# Reading a nanobody interface with glutaredoxin

Target, a glutaredoxin from Gammaproteobacteria: MSNIIIYTTAYCPYCVHAKRLLDSKTIEYTEISVGSDPTKRADMMQKSQRRTVPQIFNGDTHIGDCMELYGFESDGTLDKLLA

Starting nanobody (VHH): EVQVVESGGGLVQPGGSLRLSCAASGFTFGFGSRSVAWYRQAPGNQHERVAIILSGGNIHYRDSVKGRFTISRDNAKNTGYLQMNSLKSEDTAVYYCATLEEPPDRWYGSIYYWGQGTQVTVSS

Co-folded model of the target and the binder:
């Protein structure tokens, strides 16, 4: 059972692009805005070892940022990671 | 200035092994907080990613190399590796290492750096 989570902030073009890819696959995901919540930003940073948005997870498994997500799509492995 | 240099390519017989290295320099912070990926390109084909190790250590492989290739990194040396075993003729390609930097001045995006590539040829 997948549990897709995307960390985002307002006015983030890469967040828009990442969500468009997920939407194109009809993926249900939980969006967590980190712009107004330092606790959520710290959680994202600890789990991804990244400070930037977006960051995409399936449960506790870090999938990557926007460019990494599109990389998995390009090489044919993203559907498995999102499952 | 960030630099990425691949090495370790060569000519090998089918069933053989090679270990590729990816030396990165010019980062303000250590290699261990960044993704390291290996791509390859054979003549007439598009680039394909064969392996990636994410910032947190999670590893993913392309299905055609899973079980034969092993990606790793040595954070102290700012070096990534690709161990390639049970090589096949279809693995013949130029192999590129890619690494990522988060921009210091904003909350979004990433910058990928690529080397010149190293040739791997699997032939009898």

The nanobody's CDR3 loop lay along target residues Arg50 to Val53, reaching target Arg41 and the patch formed by Cys12, Pro13 and Tyr14. CDR1 met target Arg50 and Glu68. CDR2 and the nearby framework covered a surface running from target Gln49 past Ile63 to the helical residues Phe72, Asp75 and Lys80.

All structures and outcomes here were computed, and none was measured. Numbering is sequential along each chain and follows no antibody scheme. Every substitution was in the binder, and each mutant was made from and compared with the template, meaning the best design up to that point.

## 1. Asn58Arg + Glu102Ser

Binder Asn58 in CDR2 only grazed target Thr61 and His62. Binder Glu102 in CDR3 lay against target Arg50, Arg51 and Thr52, hydrogen bonding to the last two. The pair was expected to hurt binding.

The mutant could not be placed reliably on the target. Serine may have been too short to replace glutamate's hydrogen bonds, though the bulky arginine could also have contributed.

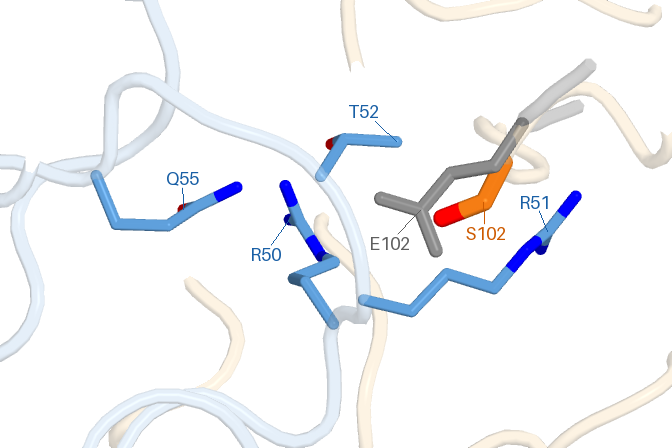
Glu102Ser is shown with the old side chain in gray, the new one in orange, and target Arg50, Arg51, Thr52 and Gln55 in blue. These views use one predicted model apiece and draw its polar contacts as dashes; the description keeps to bonds found in a majority of the models.

## 2. Ser33Thr + Tyr108Lys

In CDR1, Ser33 brushed target Gln49 and Arg50, while in CDR3, Tyr108 rested on target Cys12, Pro13, Tyr14 and Val53. Together, these substitutions were expected to hurt.

No dependable model of the complex emerged. A flexible, charged lysine probably made a poor substitute for a ring on this largely nonpolar patch, although its effect was not isolated.

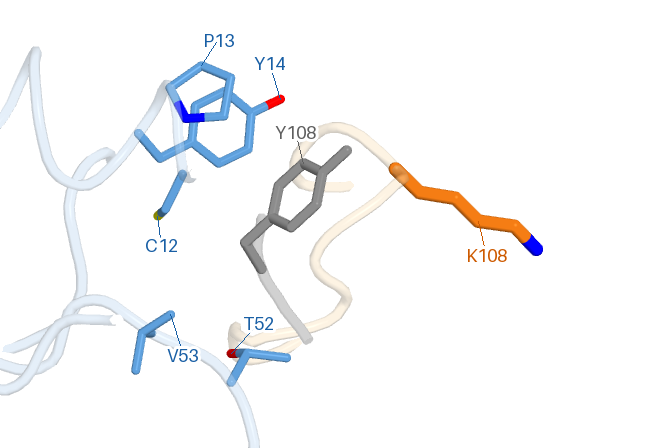
Tyr108Lys is overlaid on the template's pose beside target Cys12, Pro13, Tyr14, Thr52 and Val53.

## 3. Ser33Ile + Ser55Ile

Both binder serines lay near target Gln49 and Arg50. Ser33 made only light contact, whereas Ser55 in CDR2 fitted against both and hydrogen bonded to Arg50. The expectation was that two isoleucines would hurt.

The binding arrangement became uncertain. Isoleucine adds branched bulk and has no hydroxyl, which may have suited this polar loop poorly at either position.

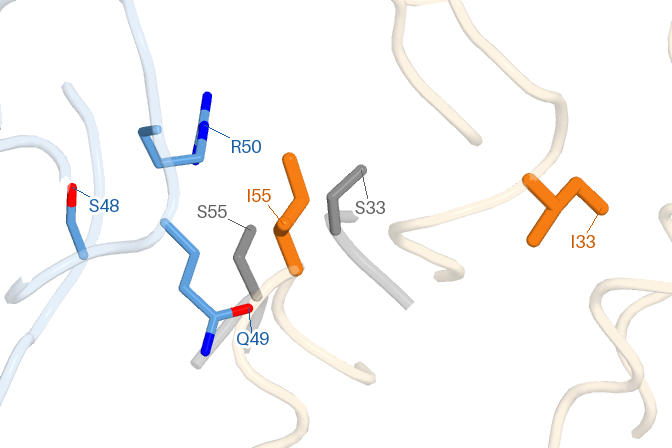
Ser55Ile and Ser33Ile appear with target Ser48, Gln49 and Arg50.

## 4. Ser55Gln + Glu102Thr

Binder Ser55 hydrogen bonded to target Arg50, and binder Glu102 to the adjoining Arg51 and Thr52. Replacing both was expected to hurt.

The prediction settled on no convincing complex. Lengthening one side chain while shortening and neutralizing the other plausibly spoiled the fit to this loop.

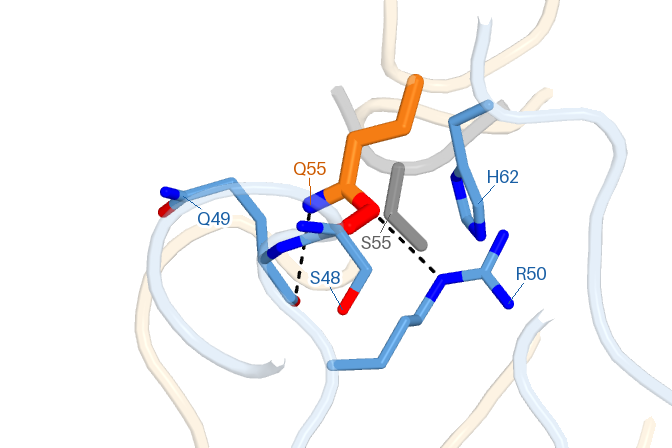
Ser55Gln is drawn among target Ser48, Gln49, Arg50 and His62.

## 5. Gly56Ser + Asn58Gln

Two CDR2 residues made only glancing contact, Gly56 with target Ser48 and Gln49, and Asn58 with target Thr61 and His62. This pair was expected to help greatly, and the mutant became the template.

Binder Ser56 nestled against target Ser48 and His62, forming a backbone-to-backbone hydrogen bond with the first and a hydrogen bond with the second. Binder Gln58 lay against target Thr61 and His62, and binder Leu54 also reached His62. In CDR3, Ser110 switched its hydrogen bond from target Asp65 to Arg50, while Tyr112 gained one to Asp65. Slightly larger polar residues seem to have filled out a loose edge, but neither can be credited alone.

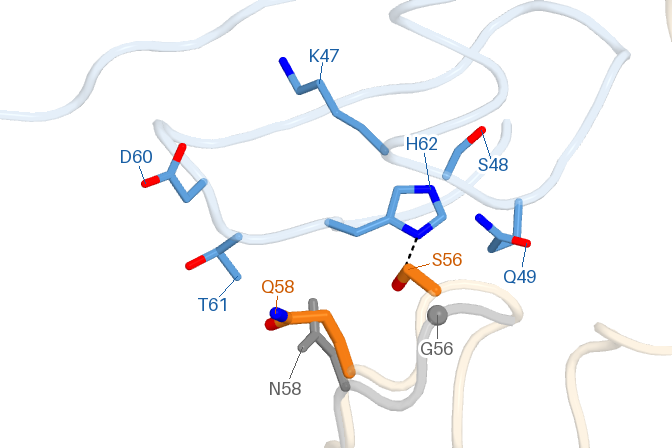
Gly56Ser and Asn58Gln are shown near target Ser48, Gln49, Thr61 and His62.

## 6. Ile52Leu + Glu102Asp

Ile52 in CDR2 leaned on target Phe72. Binder Glu102 held target Arg50 through Thr52, now including a salt bridge to Arg50. The substitutions were expected to make little difference and were not kept.

Leucine still met target Phe72. Aspartate lost the hydrogen bond to the backbone of target Thr52 but kept the other contacts, salt bridge included. Preserving each side chain's chemical character apparently sufficed.

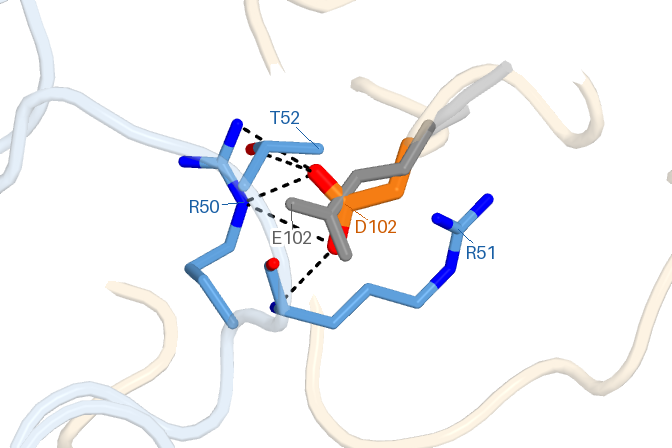
Glu102Asp faces target Arg50, Arg51 and Thr52.

## 7. Ser35Arg + Glu102Tyr

Ser35 in CDR1 hydrogen bonded to target Glu68, and binder Glu102 paired with target Arg50. These replacements were expected to hurt severely.

No trustworthy placement was found. Arginine near a glutamate can look attractive, but there may have been too little room for it. Tyrosine, meanwhile, put a large neutral ring where an acid had complemented the basic loop.

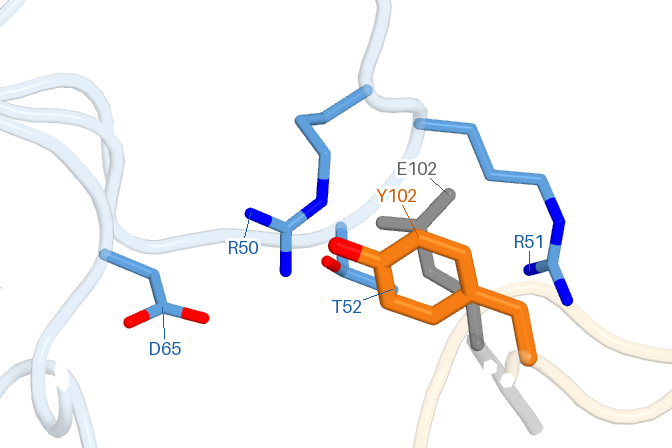
Glu102Tyr is superimposed on the template's pose with target Arg50, Arg51, Thr52 and Asp65.

## 8. Ser35Thr + Tyr108Phe

Binder Ser35 bonded to target Glu68, while binder Tyr108 covered target Cys12, Pro13, Tyr14 and Val53. Expected neither to help nor to hurt, the pair left the template unchanged.

Threonine preserved the hydrogen bond. Phenylalanine stayed on target Cys12 through Tyr14 but lost Val53, and binder Trp107 lost contact with target Arg51. In this setting, the ring seemed to matter more than its hydroxyl.

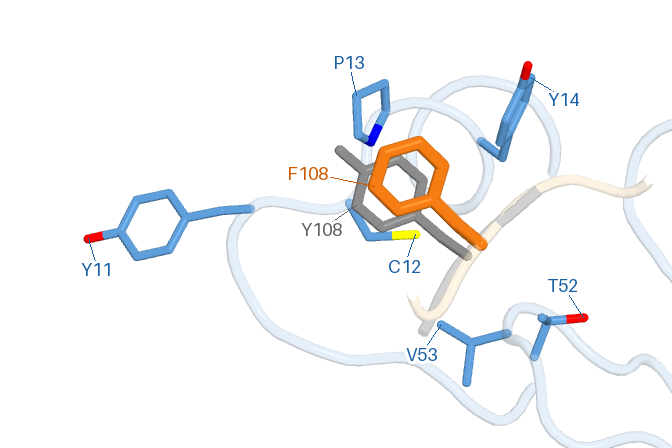
Tyr108Phe is pictured with target Tyr11, Cys12, Pro13, Tyr14, Thr52 and Val53.

## 9. Ser55Thr + Leu100Ala

Binder Ser55 touched target Gln49 and Arg50 and, in this template, hydrogen bonded to the Ser48 backbone. Leu100 in CDR3 also pressed against target Arg50. Changing the two was expected to hurt.

Threonine retained serine's contacts, but alanine made no lasting contact, and binder Ser35 lost its bond to target Glu68. Lost support for target Arg50 is the likelier explanation, since leucine can pack along an arginine's hydrocarbon stem.

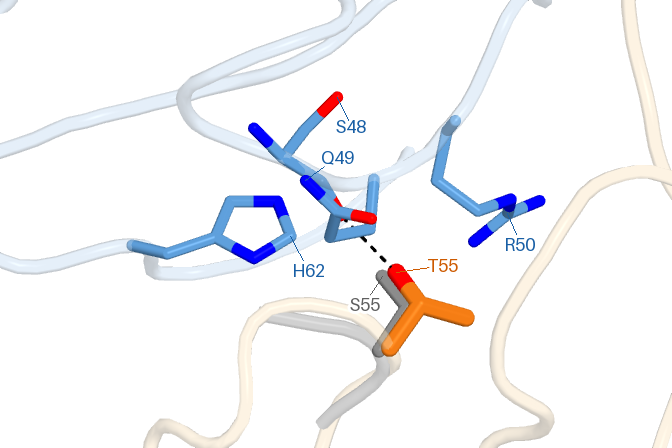
Ser55Thr appears beside target Ser48, Gln49, Arg50 and His62.

## 10. Ser33Arg + Tyr108Val

Binder Ser33 skimmed target Gln49, and binder Tyr108 lay over the patch around target Pro13. Here the substitutions were expected to hurt a great deal.

The complex could not be modelled with confidence. Valine is nonpolar but probably lacked the ring's reach, and the added arginine may have been repelled by target Arg50.

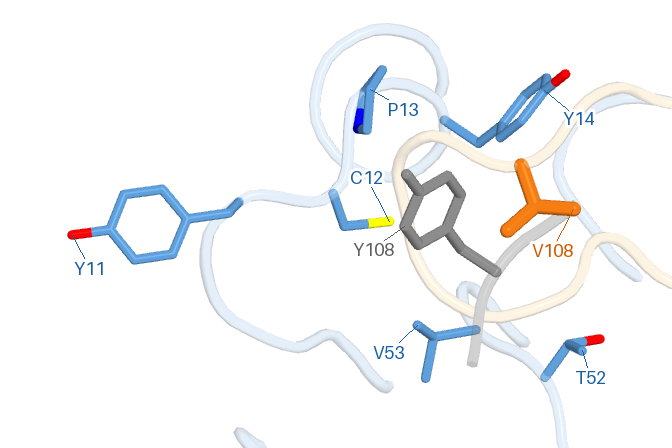
Tyr108Val is laid onto the template's pose near target Cys12, Pro13, Tyr14 and Val53.

## 11. Trp107Asp + Ser110Ala

In CDR3, Trp107 lay against target Arg41 and Arg51 and shared a backbone hydrogen bond with target Val53. Binder Ser110 hydrogen bonded to target Arg50. The combination was expected to help, and both substitutions were carried into the new template.

Binder Asp107 kept the backbone bond and formed a salt bridge with target Arg41. Binder Ala110 only brushed target Arg50 and Asp65. An acid plausibly suited these basic surroundings better than tryptophan, although alanine's share remained unknown.

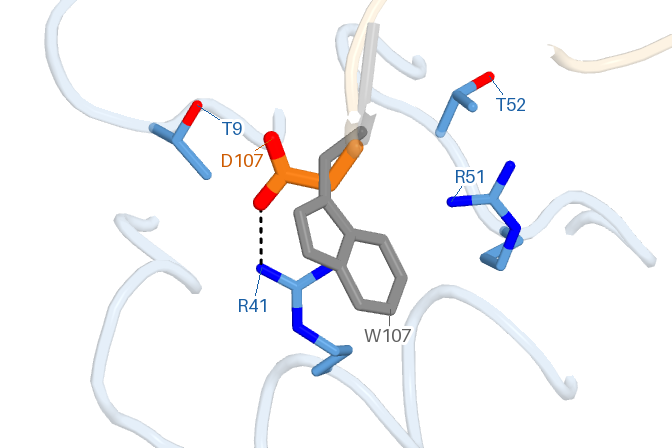
Trp107Asp is shown with target Thr9, Arg41, Arg51 and Thr52.

## 12. Ser35Tyr + Ser56Thr

Binder Ser35 hydrogen bonded to target Glu68, and binder Ser56 to target Ser48 and His62. Enlarging both was expected to hurt.

Tyrosine kept the bond to target Glu68, which gained contact with binder Tyr112 and lost it with Ile52. Threonine touched target Ser48, Gln49 and His62 but made neither of serine's hydrogen bonds, and binder Ser55 lost its bond to target Ser48. The extra methyl group may have nudged CDR2 out of alignment.

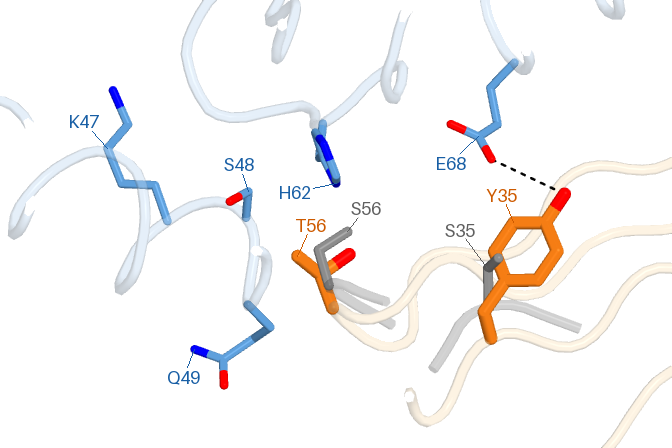
Ser56Thr and Ser35Tyr are drawn with target Lys47, Ser48, Gln49, His62 and Glu68.

## 13. Gln58Leu + Asp107Thr

Binder Gln58 rested against target Thr61, while binder Asp107 made the salt bridge to target Arg41. This mutant's changes were expected to hurt.

Leucine met target His62 instead, and binder Leu54 lost its contact there. Threonine kept the backbone bond to target Val53 without the salt bridge, and binder Gly109 lost a bond to target Thr52. The missing charge was a likely cost, perhaps compounded by the CDR2 rearrangement.

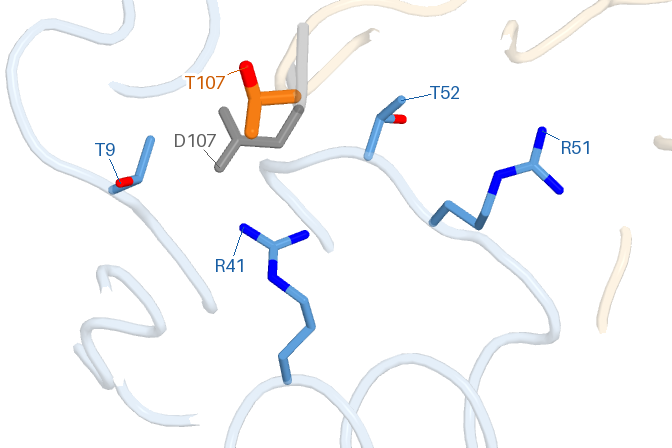
Asp107Thr sits near target Thr9, Arg41, Arg51 and Thr52.

## 14. Glu102Asn + Gly109Tyr

Binder Glu102 engaged target Arg50 through Thr52, and the backbone of binder Gly109 hydrogen bonded to target Thr52 and Val53. The two substitutions were expected to hurt badly.

No reliable bound structure resulted. Asparagine cannot form a salt bridge, and tyrosine may have blocked the close backbone approach that glycine allowed. Either could account for the loss.

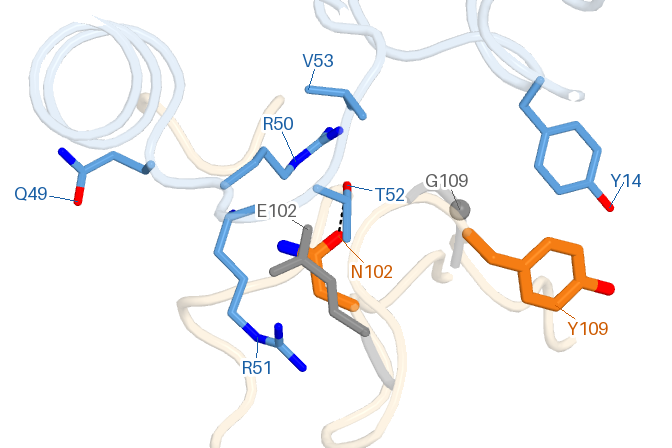
Glu102Asn and Gly109Tyr appear with target Tyr14, Arg50, Arg51, Thr52 and Val53.

## 15. Glu102Asp + Tyr108Asp

Binder Glu102 paired with target Arg50, and binder Tyr108 covered target Cys12 through Tyr14 and Val53. Aspartate at both positions was expected to hurt.

Binder Asp102 kept the salt bridge, but Asp108 scarcely reached its patch, and binder Gly109 lost its bond to target Thr52. Because Glu102Asp had been tolerated in mutant 6, suspicion falls mainly on exchanging the ring for a small acid.

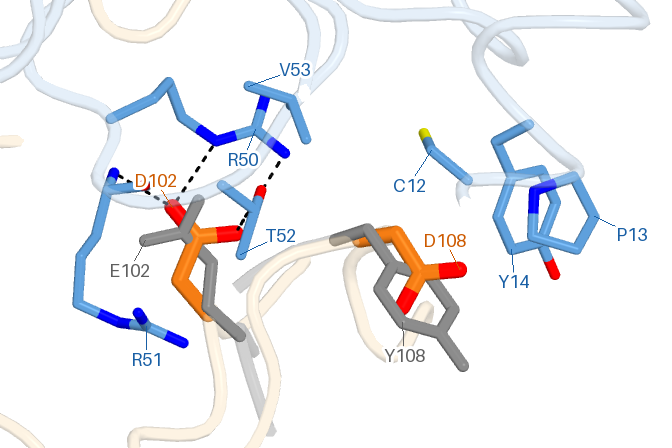
Glu102Asp and Tyr108Asp are shown with target Cys12 through Tyr14 and Arg50 through Val53.

## 16. Glu102Ile + Arg106Tyr

Binder Glu102 made its polar contacts with target Arg50 through Thr52, and the backbone of binder Arg106 bonded to target Arg51. The pair was expected to hurt sharply.

The nanobody's position was left unresolved. Isoleucine's side chain offers neither charge nor hydrogen bonds, which probably mattered here, though the tyrosine's effect could not be separated.

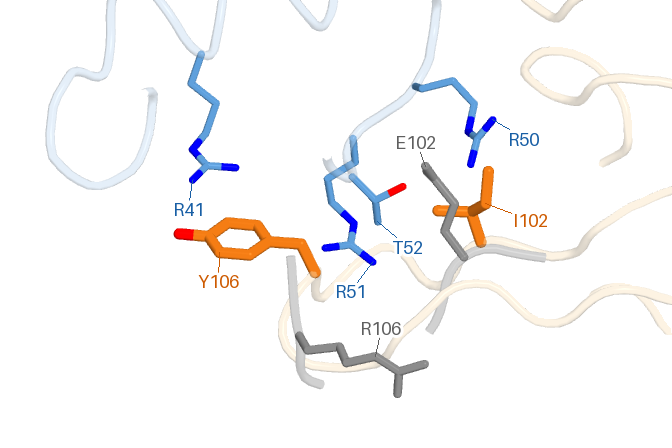
Arg106Tyr and Glu102Ile are overlaid on the template's pose beside target Arg41, Arg50, Arg51 and Thr52.

## 17. Asp107Glu + Tyr108Phe

Binder Asp107 bridged to target Arg41, and its neighbour Tyr108 lay on target Cys12, Pro13, Tyr14 and Val53. These substitutions were expected to hurt greatly.

Glutamate kept the charge yet lost the salt bridge. Phenylalanine lost contact with target Tyr14, and binder Arg106 lost its bond to target Arg51. Since phenylalanine had been tolerated in mutant 8, the acid's extra length is the stronger suspect, although the adjacent changes may have interacted.

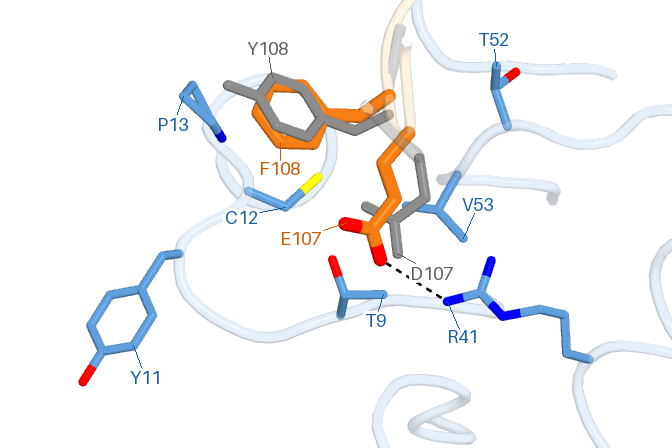
Tyr108Phe and Asp107Glu are pictured near target Cys12, Pro13, Arg41, Thr52 and Val53.

## 18. Gln58Ser + Asp107Gln

Binder Gln58 touched target Thr61, and binder Asp107 paired with target Arg41. Exchanging them was expected to hurt.

Serine only grazed target His62. Binder Gln107 retained the backbone bond to target Val53 but no salt bridge, and binder Glu102 no longer lay against target Arg51. This again suggested a preference for aspartate at 107, with the shortened CDR2 side chain possibly adding to the cost.

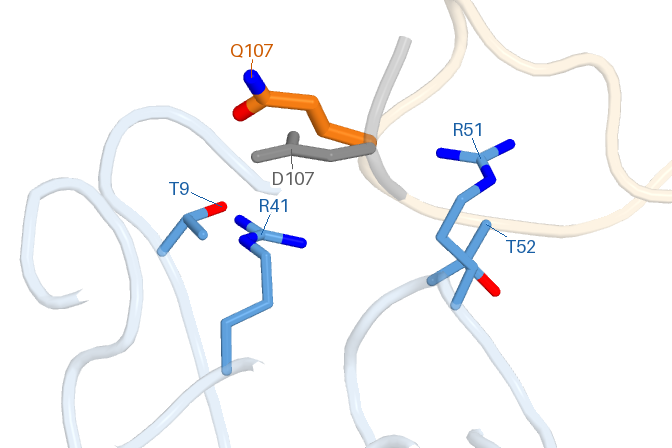
Asp107Gln is drawn beside target Thr9, Arg41, Arg51 and Thr52.

## 19. Arg106Ala + Tyr108Ser

Binder Arg106 bonded through its backbone to target Arg51, and binder Tyr108 covered the patch around target Pro13. Trimming both was expected to hurt.

Serine kept only faint contact with target Tyr14. Binder Ala106 took over the backbone bond to target Val53 from Asp107, which also lost its salt bridge, and binder Gly109 lost its bond to target Thr52. CDR3 appeared to have slipped, perhaps because the ring no longer anchored it.

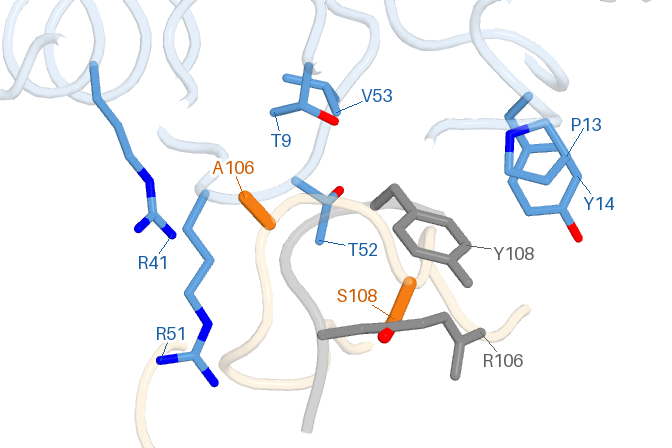
Tyr108Ser and Arg106Ala appear with target Pro13, Tyr14, Arg41, Arg51, Thr52 and Val53.

## The final template

The best design overall was mutant 11, carrying Gly56Ser + Asn58Gln + Trp107Asp + Ser110Ala. Its interface was modelled confidently, and it was predicted to bind far better than the starting nanobody.

Final sequence: EVQVVESGGGLVQPGGSLRLSCAASGFTFGFGSRSVAWYRQAPGNQHERVAIILSSGQIHYRDSVKGRFTISRDNAKNTGYLQMNSLKSEDTAVYYCATLEEPPDRDYGAIYYWGQGTQVTVSS

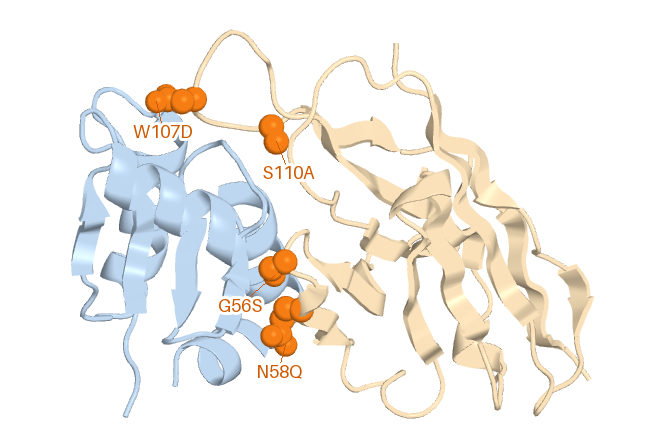
The whole final complex shows the target in pale blue, the binder in pale orange, and side chains that differ from the start as orange spheres.

## What this target wants from a binder

Because substitutions came in pairs, preferences at single positions are inferences. In CDR3, the predictions favor an acid at 102 against target Arg50 through Thr52, aspartate at 107 facing target Arg41, and an aromatic ring at 108 over target Cys12 through Tyr14. They also favor keeping binder Leu100 against target Arg50 and binder Gly109 for backbone pairing with target Val53.

In CDR2, they favor small polar residues at 55 and 56, particularly serine at 56 between target Ser48 and His62, along with glutamine at 58 and an aliphatic residue at 52 against target Phe72. A small hydroxyl-bearing residue at CDR1 position 35 suits target Glu68. The framework salt bridges, binder Arg49 to target Asp75 and binder Asp63 to target Lys80, were never varied.

The predictions argue against removing the charge at binder 102 or 107, giving up the ring at 108, or putting bulky residues at 33, 35, 55 or 109. Even conservative steps, such as threonine at 56 or glutamate at 107, accompanied weaker predicted binding, so this target appears to select for side-chain length and shape as well as chemistry.